Mutating a minibinder against a DUF7716 protein

The binder covers a surface of loops, helices and a short stretch of strand on a DUF7716 domain-containing protein from Burkholderiales. Aspartates and glutamates are scattered across this surface, with several tyrosines among them. The binder has 74 residues and faces the target with two helices joined by a loop. All structures and binding effects here are computed by a model, and none is measured.

Target sequence: MKLFEVIAKLETLDDEWCIVAKRPWSADAEAELVELTEDYRIPSAALSAGYEYFLEVSVALDAVLDGLGARLTSEQRVEAVIFYAENDAYPEWLYALRQEAAE

Starting binder sequence: NPIIFIIERDPKVSIKKIVKETLDLIREAYQEKRIVGPLDKEKVIADIAEVLKAGKSFKAILYPDGTVIVEPLN

This is the structural model for those sequences.
Amino acid sequence: MKLFEVIAKLETLDDEWCIVAKRPWSADAEAELVELTEDYRIPSAALSAGYEYFLEVSVALDAVLDGLGARLTSEQRVEAVIFYAENDAYPEWLYALRQEAAE
Amino acid sequence: NPIIFIIERDPKVSIKKIVKETLDLIREAYQEKRIVGPLDKEKVIADIAEVLKAGKSFKAILYPDGTVIVEPLN
């Protein structure tokens, strides 16, 4: 599955699932959905296949998109989610959109 | 100046939930720009999980360069 495909359907996914992806992280990166272990780790099979922790579905929905999904283009969604996964903070342009939405 | 969290090992709370909440605290520091360096999330998760499996509370020490030290308490 491509990372952009997973990001496009986030609202339909189980929020207990975790996205794993192969680097480099881009829209076309290979991605999968896994359940984290009780230790909050990705399954060893995914690690052996070259996947890394990307973001949990719940984190992408709640921390990054936070109800703005309908206001973002497909490209903006992908950019914001990947940026958050890489930096643990959302990009400045998303900050500005959140302020506009609060009006 | 490093940021310090004290995280208790409540046996009624799952390891997964404690790790997730700790990561949420770390990410808040990034969003507030108090931490700017790269975070090795897999290492941090592994260090926290190991302490919690031993049944111990821990102190997480966050440095501005993104380094996270997990110290078991006791």
């Amino acid at each position: 599955m491509k990372l952009f495909e997973v990001i496009a359907k986030l609202e339909t996914l189980d929020d207990e699932w975790c996205i794993v992806a192969k680097r480099p992280w881009s829209a076309d990166a290979e991605a999968e959905l896994v359940e984290l272990t009780e230790d909050y780790r990705i399954p060893s099979a995914a690690l052996s296949a070259g996947y890394e922790y990307f973001l949990e579905v719940s984190v992408a929905l709640d921390a990054v998109l936070d109800g703005l999904g309908a206001r973002l283009t497909s490209e903006q969604r992908v950019e914001a989610v990947i940026f958050y996964a890489e930096n643990d903070a959302y990009p400045e342009w998303l900050y500005a959109l959140r302020q506009e939405a609060a009006e | 100046n490093p940021i310090i969290f004290i995280i208790e090992r409540d046996p009624k709370v799952s390891i997964k939930k404690i790790v997730k909440e700790t990561l949420d605290l770390i990410r808040e520091a990034y969003q507030e720009k108090r931490i700017v360096g790269p975070l090795d999330k897999e290492k941090v998760i592994a260090d926290i999980a190991e302490v919690l499996k031993a049944g111990k509370s821990f102190k997480a020490i966050l440095y501005p360069d993104g380094t996270v030290i997990v110290e078991p308490l006791n």

Each step mutates the parent, meaning the best binder so far. Mutations are always in the binder, and target residues are marked as such.

Step 1 combines V19G, K20E and K33L in the first helix. V19 and K20 both lie against target Y40, and K20 also makes a salt bridge with target E56 and a hydrogen bond to target S58. K33 pairs with target E92. The complex bearing these mutations is predicted to be looser than the parent's. The model cannot place the variant reliably. Removing two positive charges and adding a negative one probably suits this acidic surface poorly, and glycine may weaken the helix, but the effects cannot be separated.

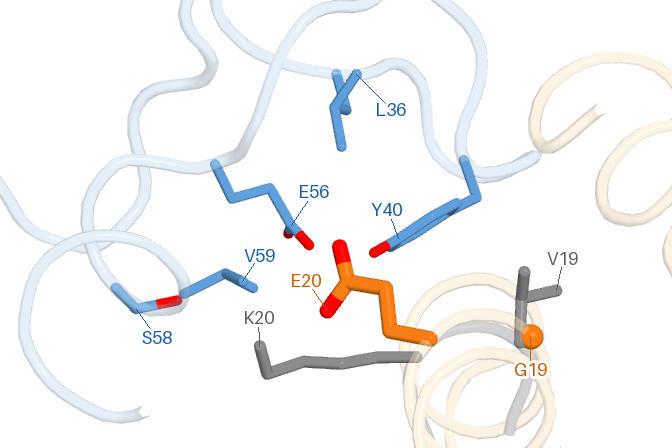
K20E and V19G are overlaid on the parent's pose near target Y40, E56 and S58, with old side chains gray, new ones orange and target residues blue. Only one of the repeated predictions is pictured each time, with dashes for its possible hydrogen bonds; the description keeps to bonds found in a majority of the models.

Step 2 is K16M. The lysine hydrogen-bonds to the backbone of target L36, rests against target L36 and Y40, and shares a backbone hydrogen bond with target E38. Engineered into the parent, the mutation loosens predicted binding. No dependable pose emerges. Methionine keeps a long nonpolar chain but lacks the ammonium group, which suggests that the charged, hydrogen-bonding tip matters here.

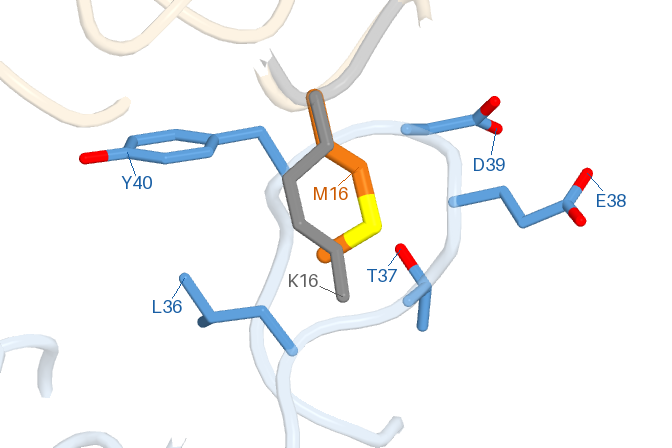
K16M is overlaid on the parent's pose beside target L36 through Y40.

Step 3 is K53E, in the second helix, where the lysine lies against target D39 and forms a salt bridge with it. The variant's modelled binding underperforms the parent's. Its position on the target is uncertain, but the reversal would replace an attractive pair with two neighboring carboxylates, a plausible source of repulsion. The starting binder is still the parent.

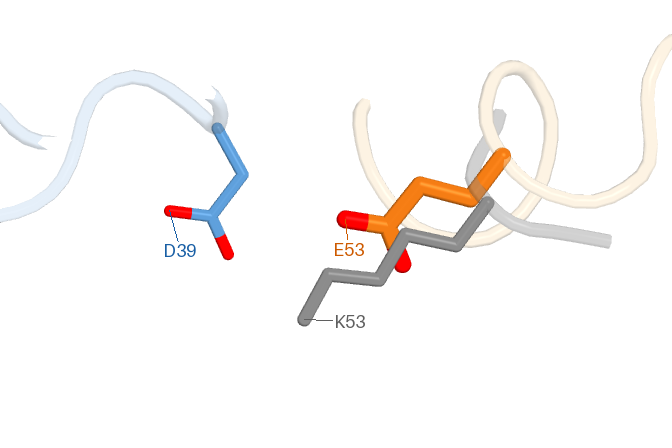
K53E is shown with target D39.

Step 4 is Y30R, late in the first helix, where the tyrosine leans on target D88. Given Y30R, the model expects improved binding, and the variant becomes the parent. The arginine hydrogen-bonds to the backbone of target D88. Binder R27 also shifts, giving up its packing against target Y84 and D88 for a salt bridge with target E56 and contact with target V59. The gain may come from the new bond, the added positive charge or this rearrangement.

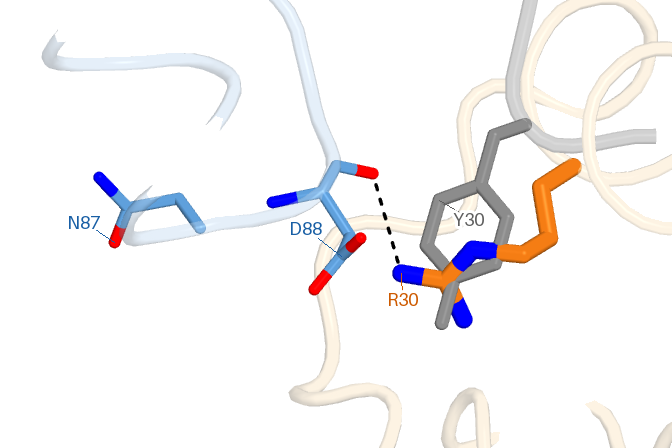
Y30R is shown near target N87 and D88, with the earlier binder overlaid on the new pose.

Step 5 combines Q31E with the loop mutations R34P and G37T. Q31 contacts and hydrogen-bonds to target Y90, R34 pairs with target E92 and rests on target Y95, and G37 grazes target N87. The resulting complex is predicted to be about as tight as the parent's, and the parent stays. E31 hydrogen-bonds to target Y84 and Y90, P34 keeps the contact with target Y95 without the salt bridge, and T37 remains marginal. Binder K20 replaces R27 as the partner of target E56. Gains and losses may cancel.

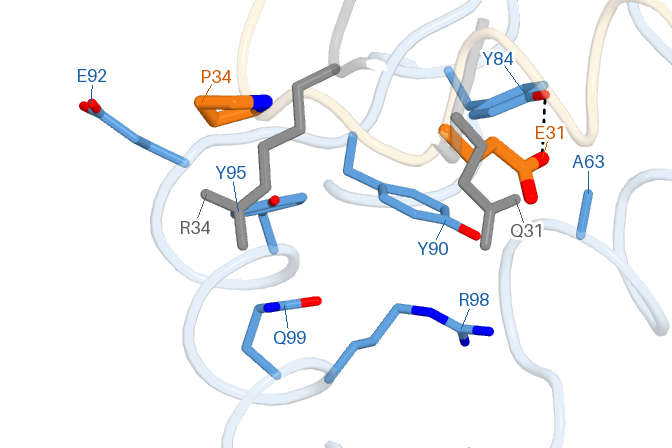
Q31E and R34P are shown with target Y84, Y90, E92 and Y95.

Step 6 is L39K, at a loop leucine that sits against target D88. Built into the parent, the mutation is expected to loosen binding. The lysine only brushes target E86, and binder R27 loses its bonds to target Y53 and E56. Even among acidic residues, a positive charge that finds no partner seems a poor trade for packing.

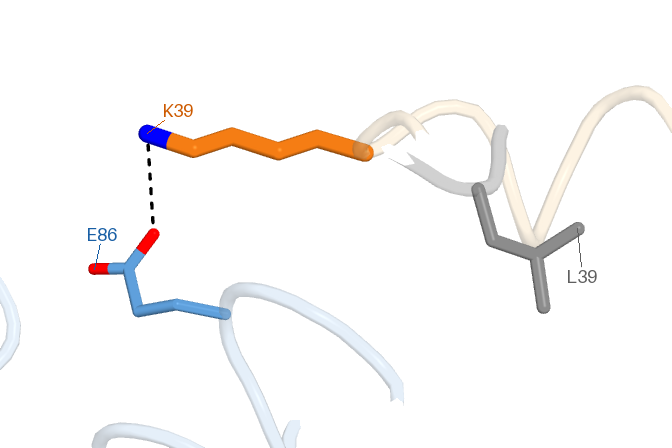
L39K is shown near target E86, with the earlier binder overlaid on the new pose.

Step 7 is Q31F, replacing the glutamine that hydrogen-bonds to target Y90. In predicted binding, the variant underperforms the parent. The ring touches target Y90, Y95 and R98 but cannot make the hydrogen bond, and the salt bridge from binder R27 to target E56 disappears. Broader contact apparently does not repay these polar losses.

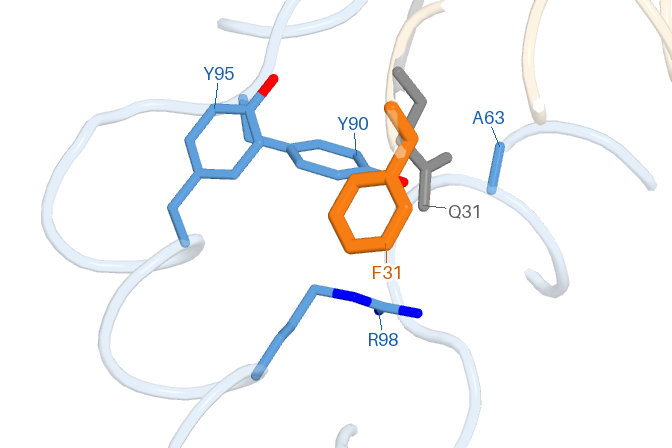
Q31F is shown with target Y90, Y95 and R98.

Step 8 combines I15F, K16H and R27T. I15 lies at the fringe of target E38 and D39, K16 holds target L36, E38 and Y40, and R27 engages target Y53, E56 and V59. Given these mutations, the model expects greatly diminished binding. It finds no trustworthy pose. Histidine and threonine probably lack the reach and charge of the residues they replace, though no single mutation can be assigned the loss.

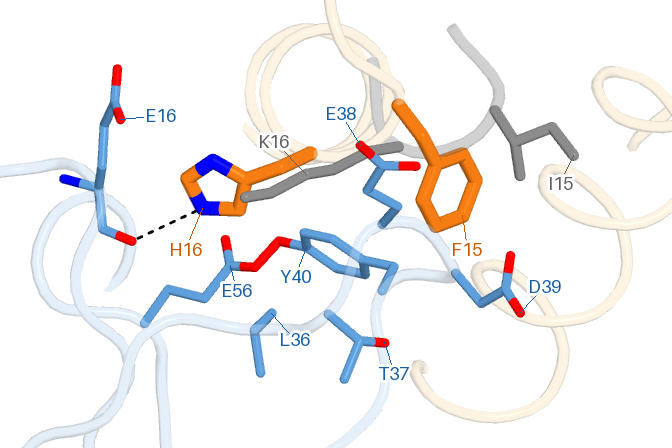
K16H and I15F are shown with target L36, E38, D39 and Y40.

Step 9 is L39F, again at the leucine beside target D88. The complex bearing L39F is predicted to be far tighter than the parent's, and the mutation is carried forward with Y30R. F39 keeps the packing and adds a backbone hydrogen bond with target D88, while binder G37 gains a backbone-to-backbone bond with target N87. The larger, flatter side chain may seat the binder's loop where these bonds can form.

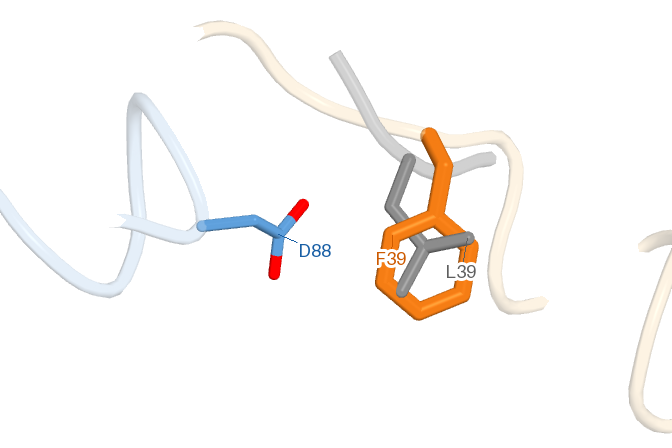
L39F is shown with target D88.

Step 10 is P38R, at a proline in only glancing contact with target E86, N87 and D88. Introduced into the parent, the mutation loosens computed binding. The arginine bonds to the backbone of target E86 and lies against target N87, but the bond between binder G37 and target N87 is lost. Proline's rigidity may help shape the loop, and that could be worth more than the new contacts.

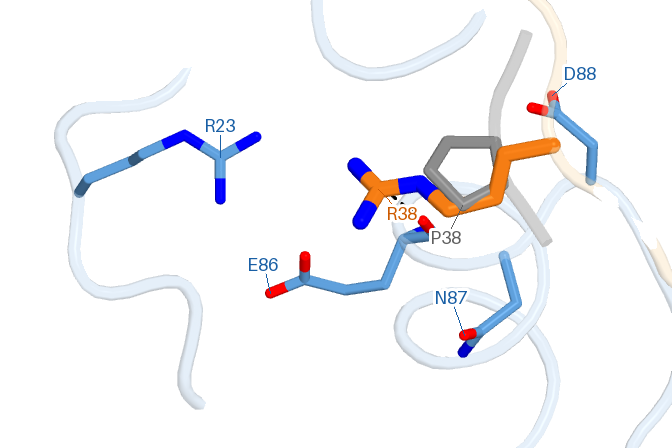
P38R is shown with target E86, N87 and D88.

Step 11 is K20R, at a lysine that now rests on target Y40. The variant's predicted binding falls short of the parent's. The arginine keeps that contact and adds salt bridges with target E16 and E56. These look favorable, so the contacts do not explain the result.

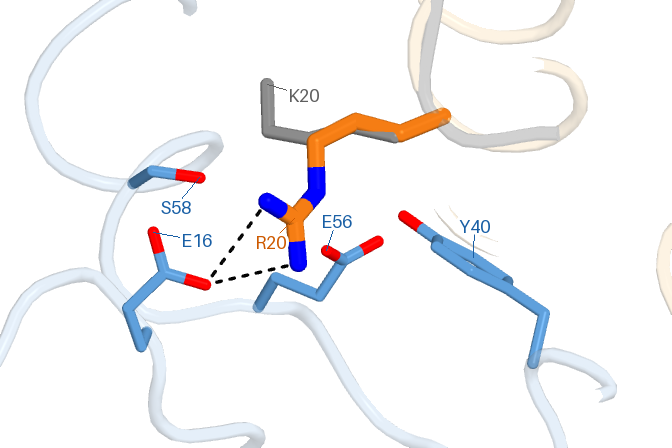
K20R is shown with target E16, Y40 and E56.

Step 12 is F39N, at the phenylalanine that has both packing and a backbone hydrogen bond with target D88. With F39N, the model expects much weaker binding. Asparagine hydrogen-bonds to target D88 but no longer packs there. Binder G37 loses its bond to target N87, and binder R27 switches from target E56 to D88. With lysine also trailing leucine, position 39 appears to need nonpolar bulk despite its charged neighbor.

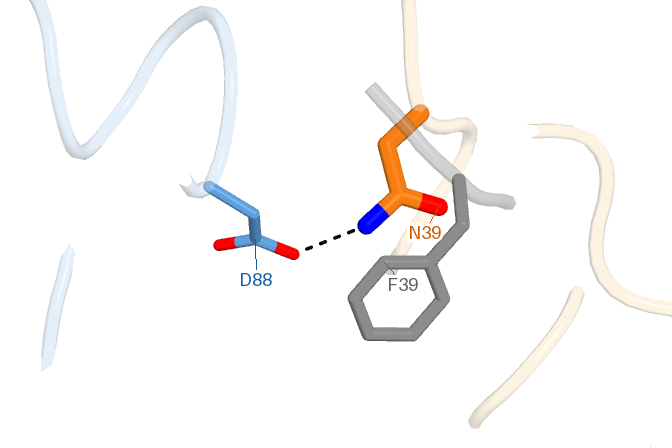
F39N is shown with target D88.

Step 13 is R34E, at the loop arginine lying against target Y95. The complex bearing R34E is likely looser than the parent's, according to the model. The glutamate finds no lasting contact, and binder G37 again loses its bond to target N87. Lost packing and a negative charge near target E92 could both unsettle the loop.

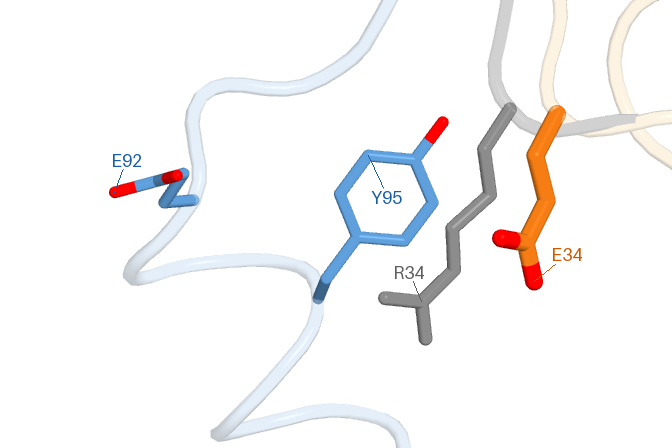
R34E is shown with target E92 and Y95.

Step 14 combines K16L, Q31R and V36I. K16 bonds to the backbone of target L36, Q31 bonds to target Y90, and V36 sits against target N87 and A89. Engineered into the parent, the set sharply loosens predicted binding. L16 stays against target E38 and Y40 but lacks the bond to target L36. R31 touches target Y90 without bonding to it and has a backbone hydrogen bond with target Y95, while I36 contacts target F83 and A89. The missing side-chain hydrogen bonds are plausible causes, in line with K16M and Q31F.

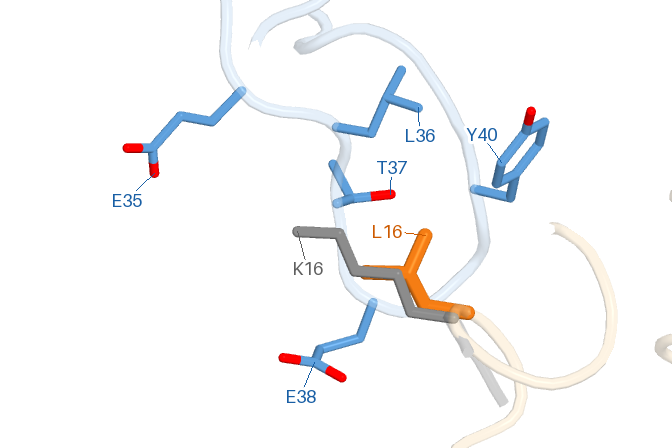
K16L is shown with target L36, E38 and Y40.

Step 15 combines Q31Y, R34P and G37T. Q31 bonds to target Y90, R34 rests on target Y95, and G37 shares a backbone bond with target N87. The variant's modelled binding underperforms the parent's by a wide margin. Y31 touches target Y90 but bonds to target R98 instead, P34 stays against target Y95, and T37 loses the backbone bond. The contrast with step 5 may reflect tyrosine in place of glutamate at position 31, or the fact that this parent has a bond at G37 to lose.

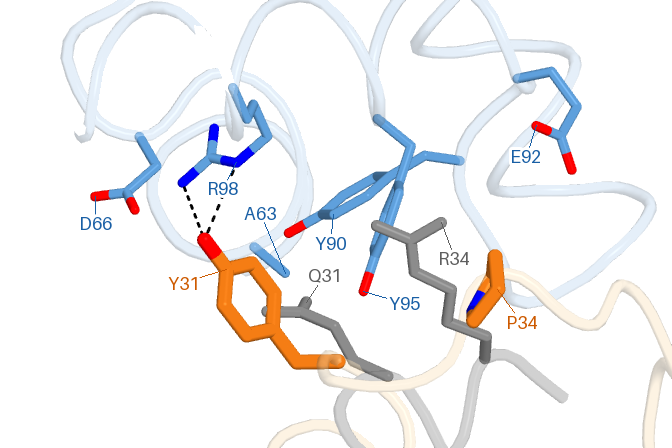
Q31Y and R34P are shown with target Y90, Y95 and R98.

Step 16 combines V19I, V36I and A49V. V19 touches target Y40, V36 touches target N87 and A89, and A49 in the second helix has no persistent contact. Given these mutations, the model expects improved binding, and all three pass into the parent. I19 stays on target Y40, I36 extends its contacts to target F83 and E92, and V49 reaches target D39. Slightly larger nonpolar side chains probably fill gaps while sparing the polar bonds. Their separate contributions are unknown.

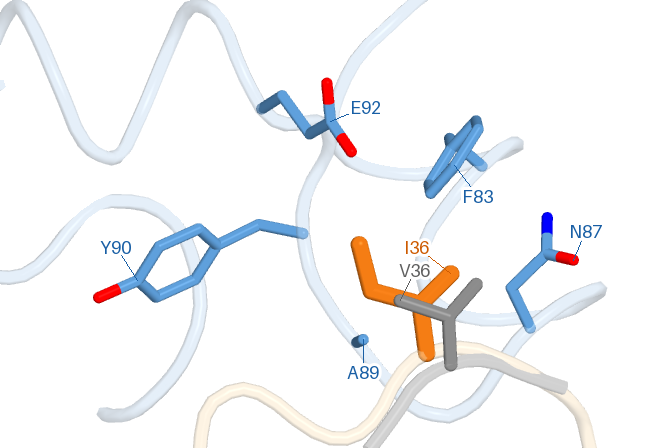
V36I is shown with target F83, N87, A89 and E92.

Step 17 is S14T, just ahead of the first helix, where the serine skims target E38. The complex bearing S14T is predicted to be much like the parent's in strength, so the parent is kept. Threonine makes equally little contact, and its extra methyl group presumably has nothing to fill.

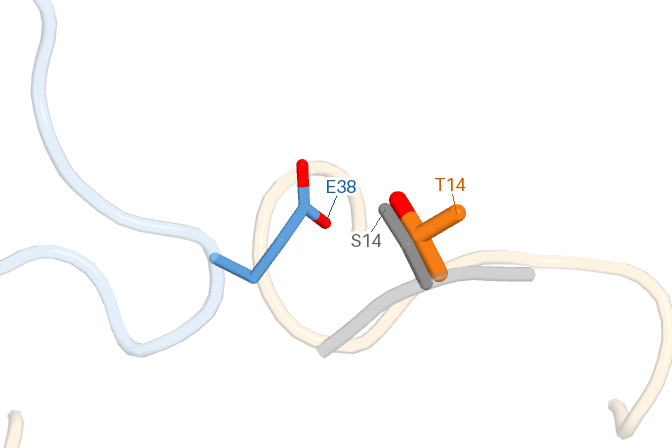
S14T is shown with target E38.

Step 18 combines K16N, G37Y and I45M. K16 and G37 bond to the target backbone at L36 and N87, respectively, and I45 lies against target Y40. Placed in the parent, the mutations greatly loosen computed binding. N16 bonds to the backbone of target T37 instead, Y37 scarcely meets target N87, and M45 touches target Y40 and Y53. Binder Q31 gains bonds to target Y84 and Y90, but binder R27 loses its salt bridge. Losing the lysine and the flexible glycine may outweigh the gains, although neither change is isolated here.

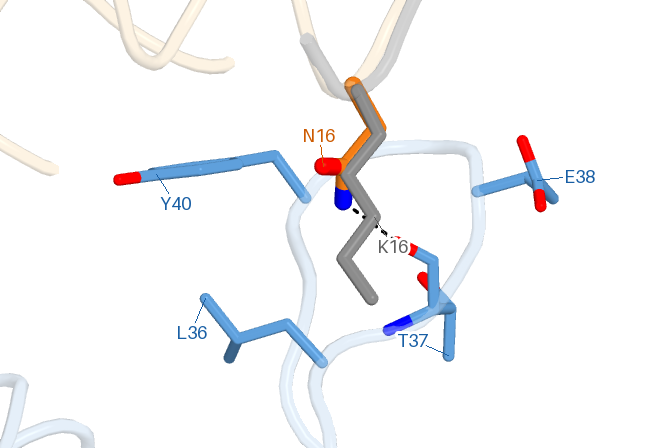
K16N is shown with target L36, T37, E38 and Y40.

The best design overall is the one from step 16. It carries V19I, Y30R, V36I, L39F and A49V, has a confidently modelled interface, and is predicted to bind far better than the starting binder.

Final binder sequence: NPIIFIIERDPKVSIKKIIKETLDLIREARQEKRIIGPFDKEKVIADIVEVLKAGKSFKAILYPDGTVIVEPLN

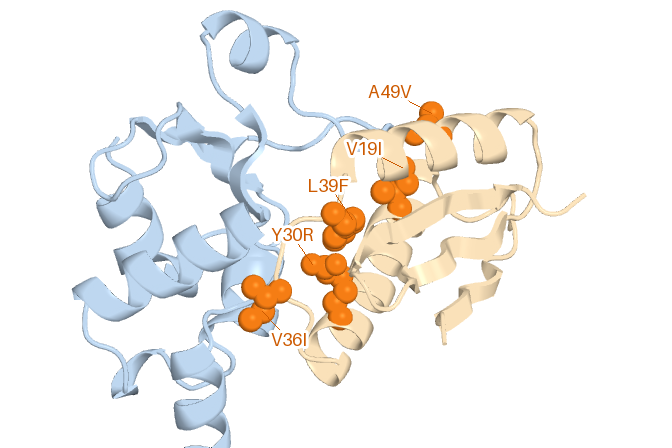
The final complex is shown with the target pale blue, the binder pale orange and the side chains that differ from the start as orange spheres.

Against this target, the predictions favor positive side chains with specific partners: binder K16 at the backbone of target L36, binder R27 at target Y53 and E56, binder K41 at target D88, and binder K53 at target D39. Single mutations support K16 and K53, while the case for R27 and K41 rests mainly on contacts. The model also prefers arginine to tyrosine at binder position 30, lysine to arginine at 20, and hydrogen-bonding glutamine to phenylalanine at 31.

The predictions also favor close nonpolar packing, with binder I19, L23 and I45 around target Y40, binder I36 against target F83 and A89, and binder V49 against target D39. The largest gain comes from phenylalanine at binder position 39, in a loop where G37 and P38 appear to support backbone bonding to target N87. The changes to avoid are acidic residues at binder positions 34 and 53, polar residues at 39, replacement of K16, and mutations that add side-chain contacts at the expense of the loop's backbone hydrogen bonds.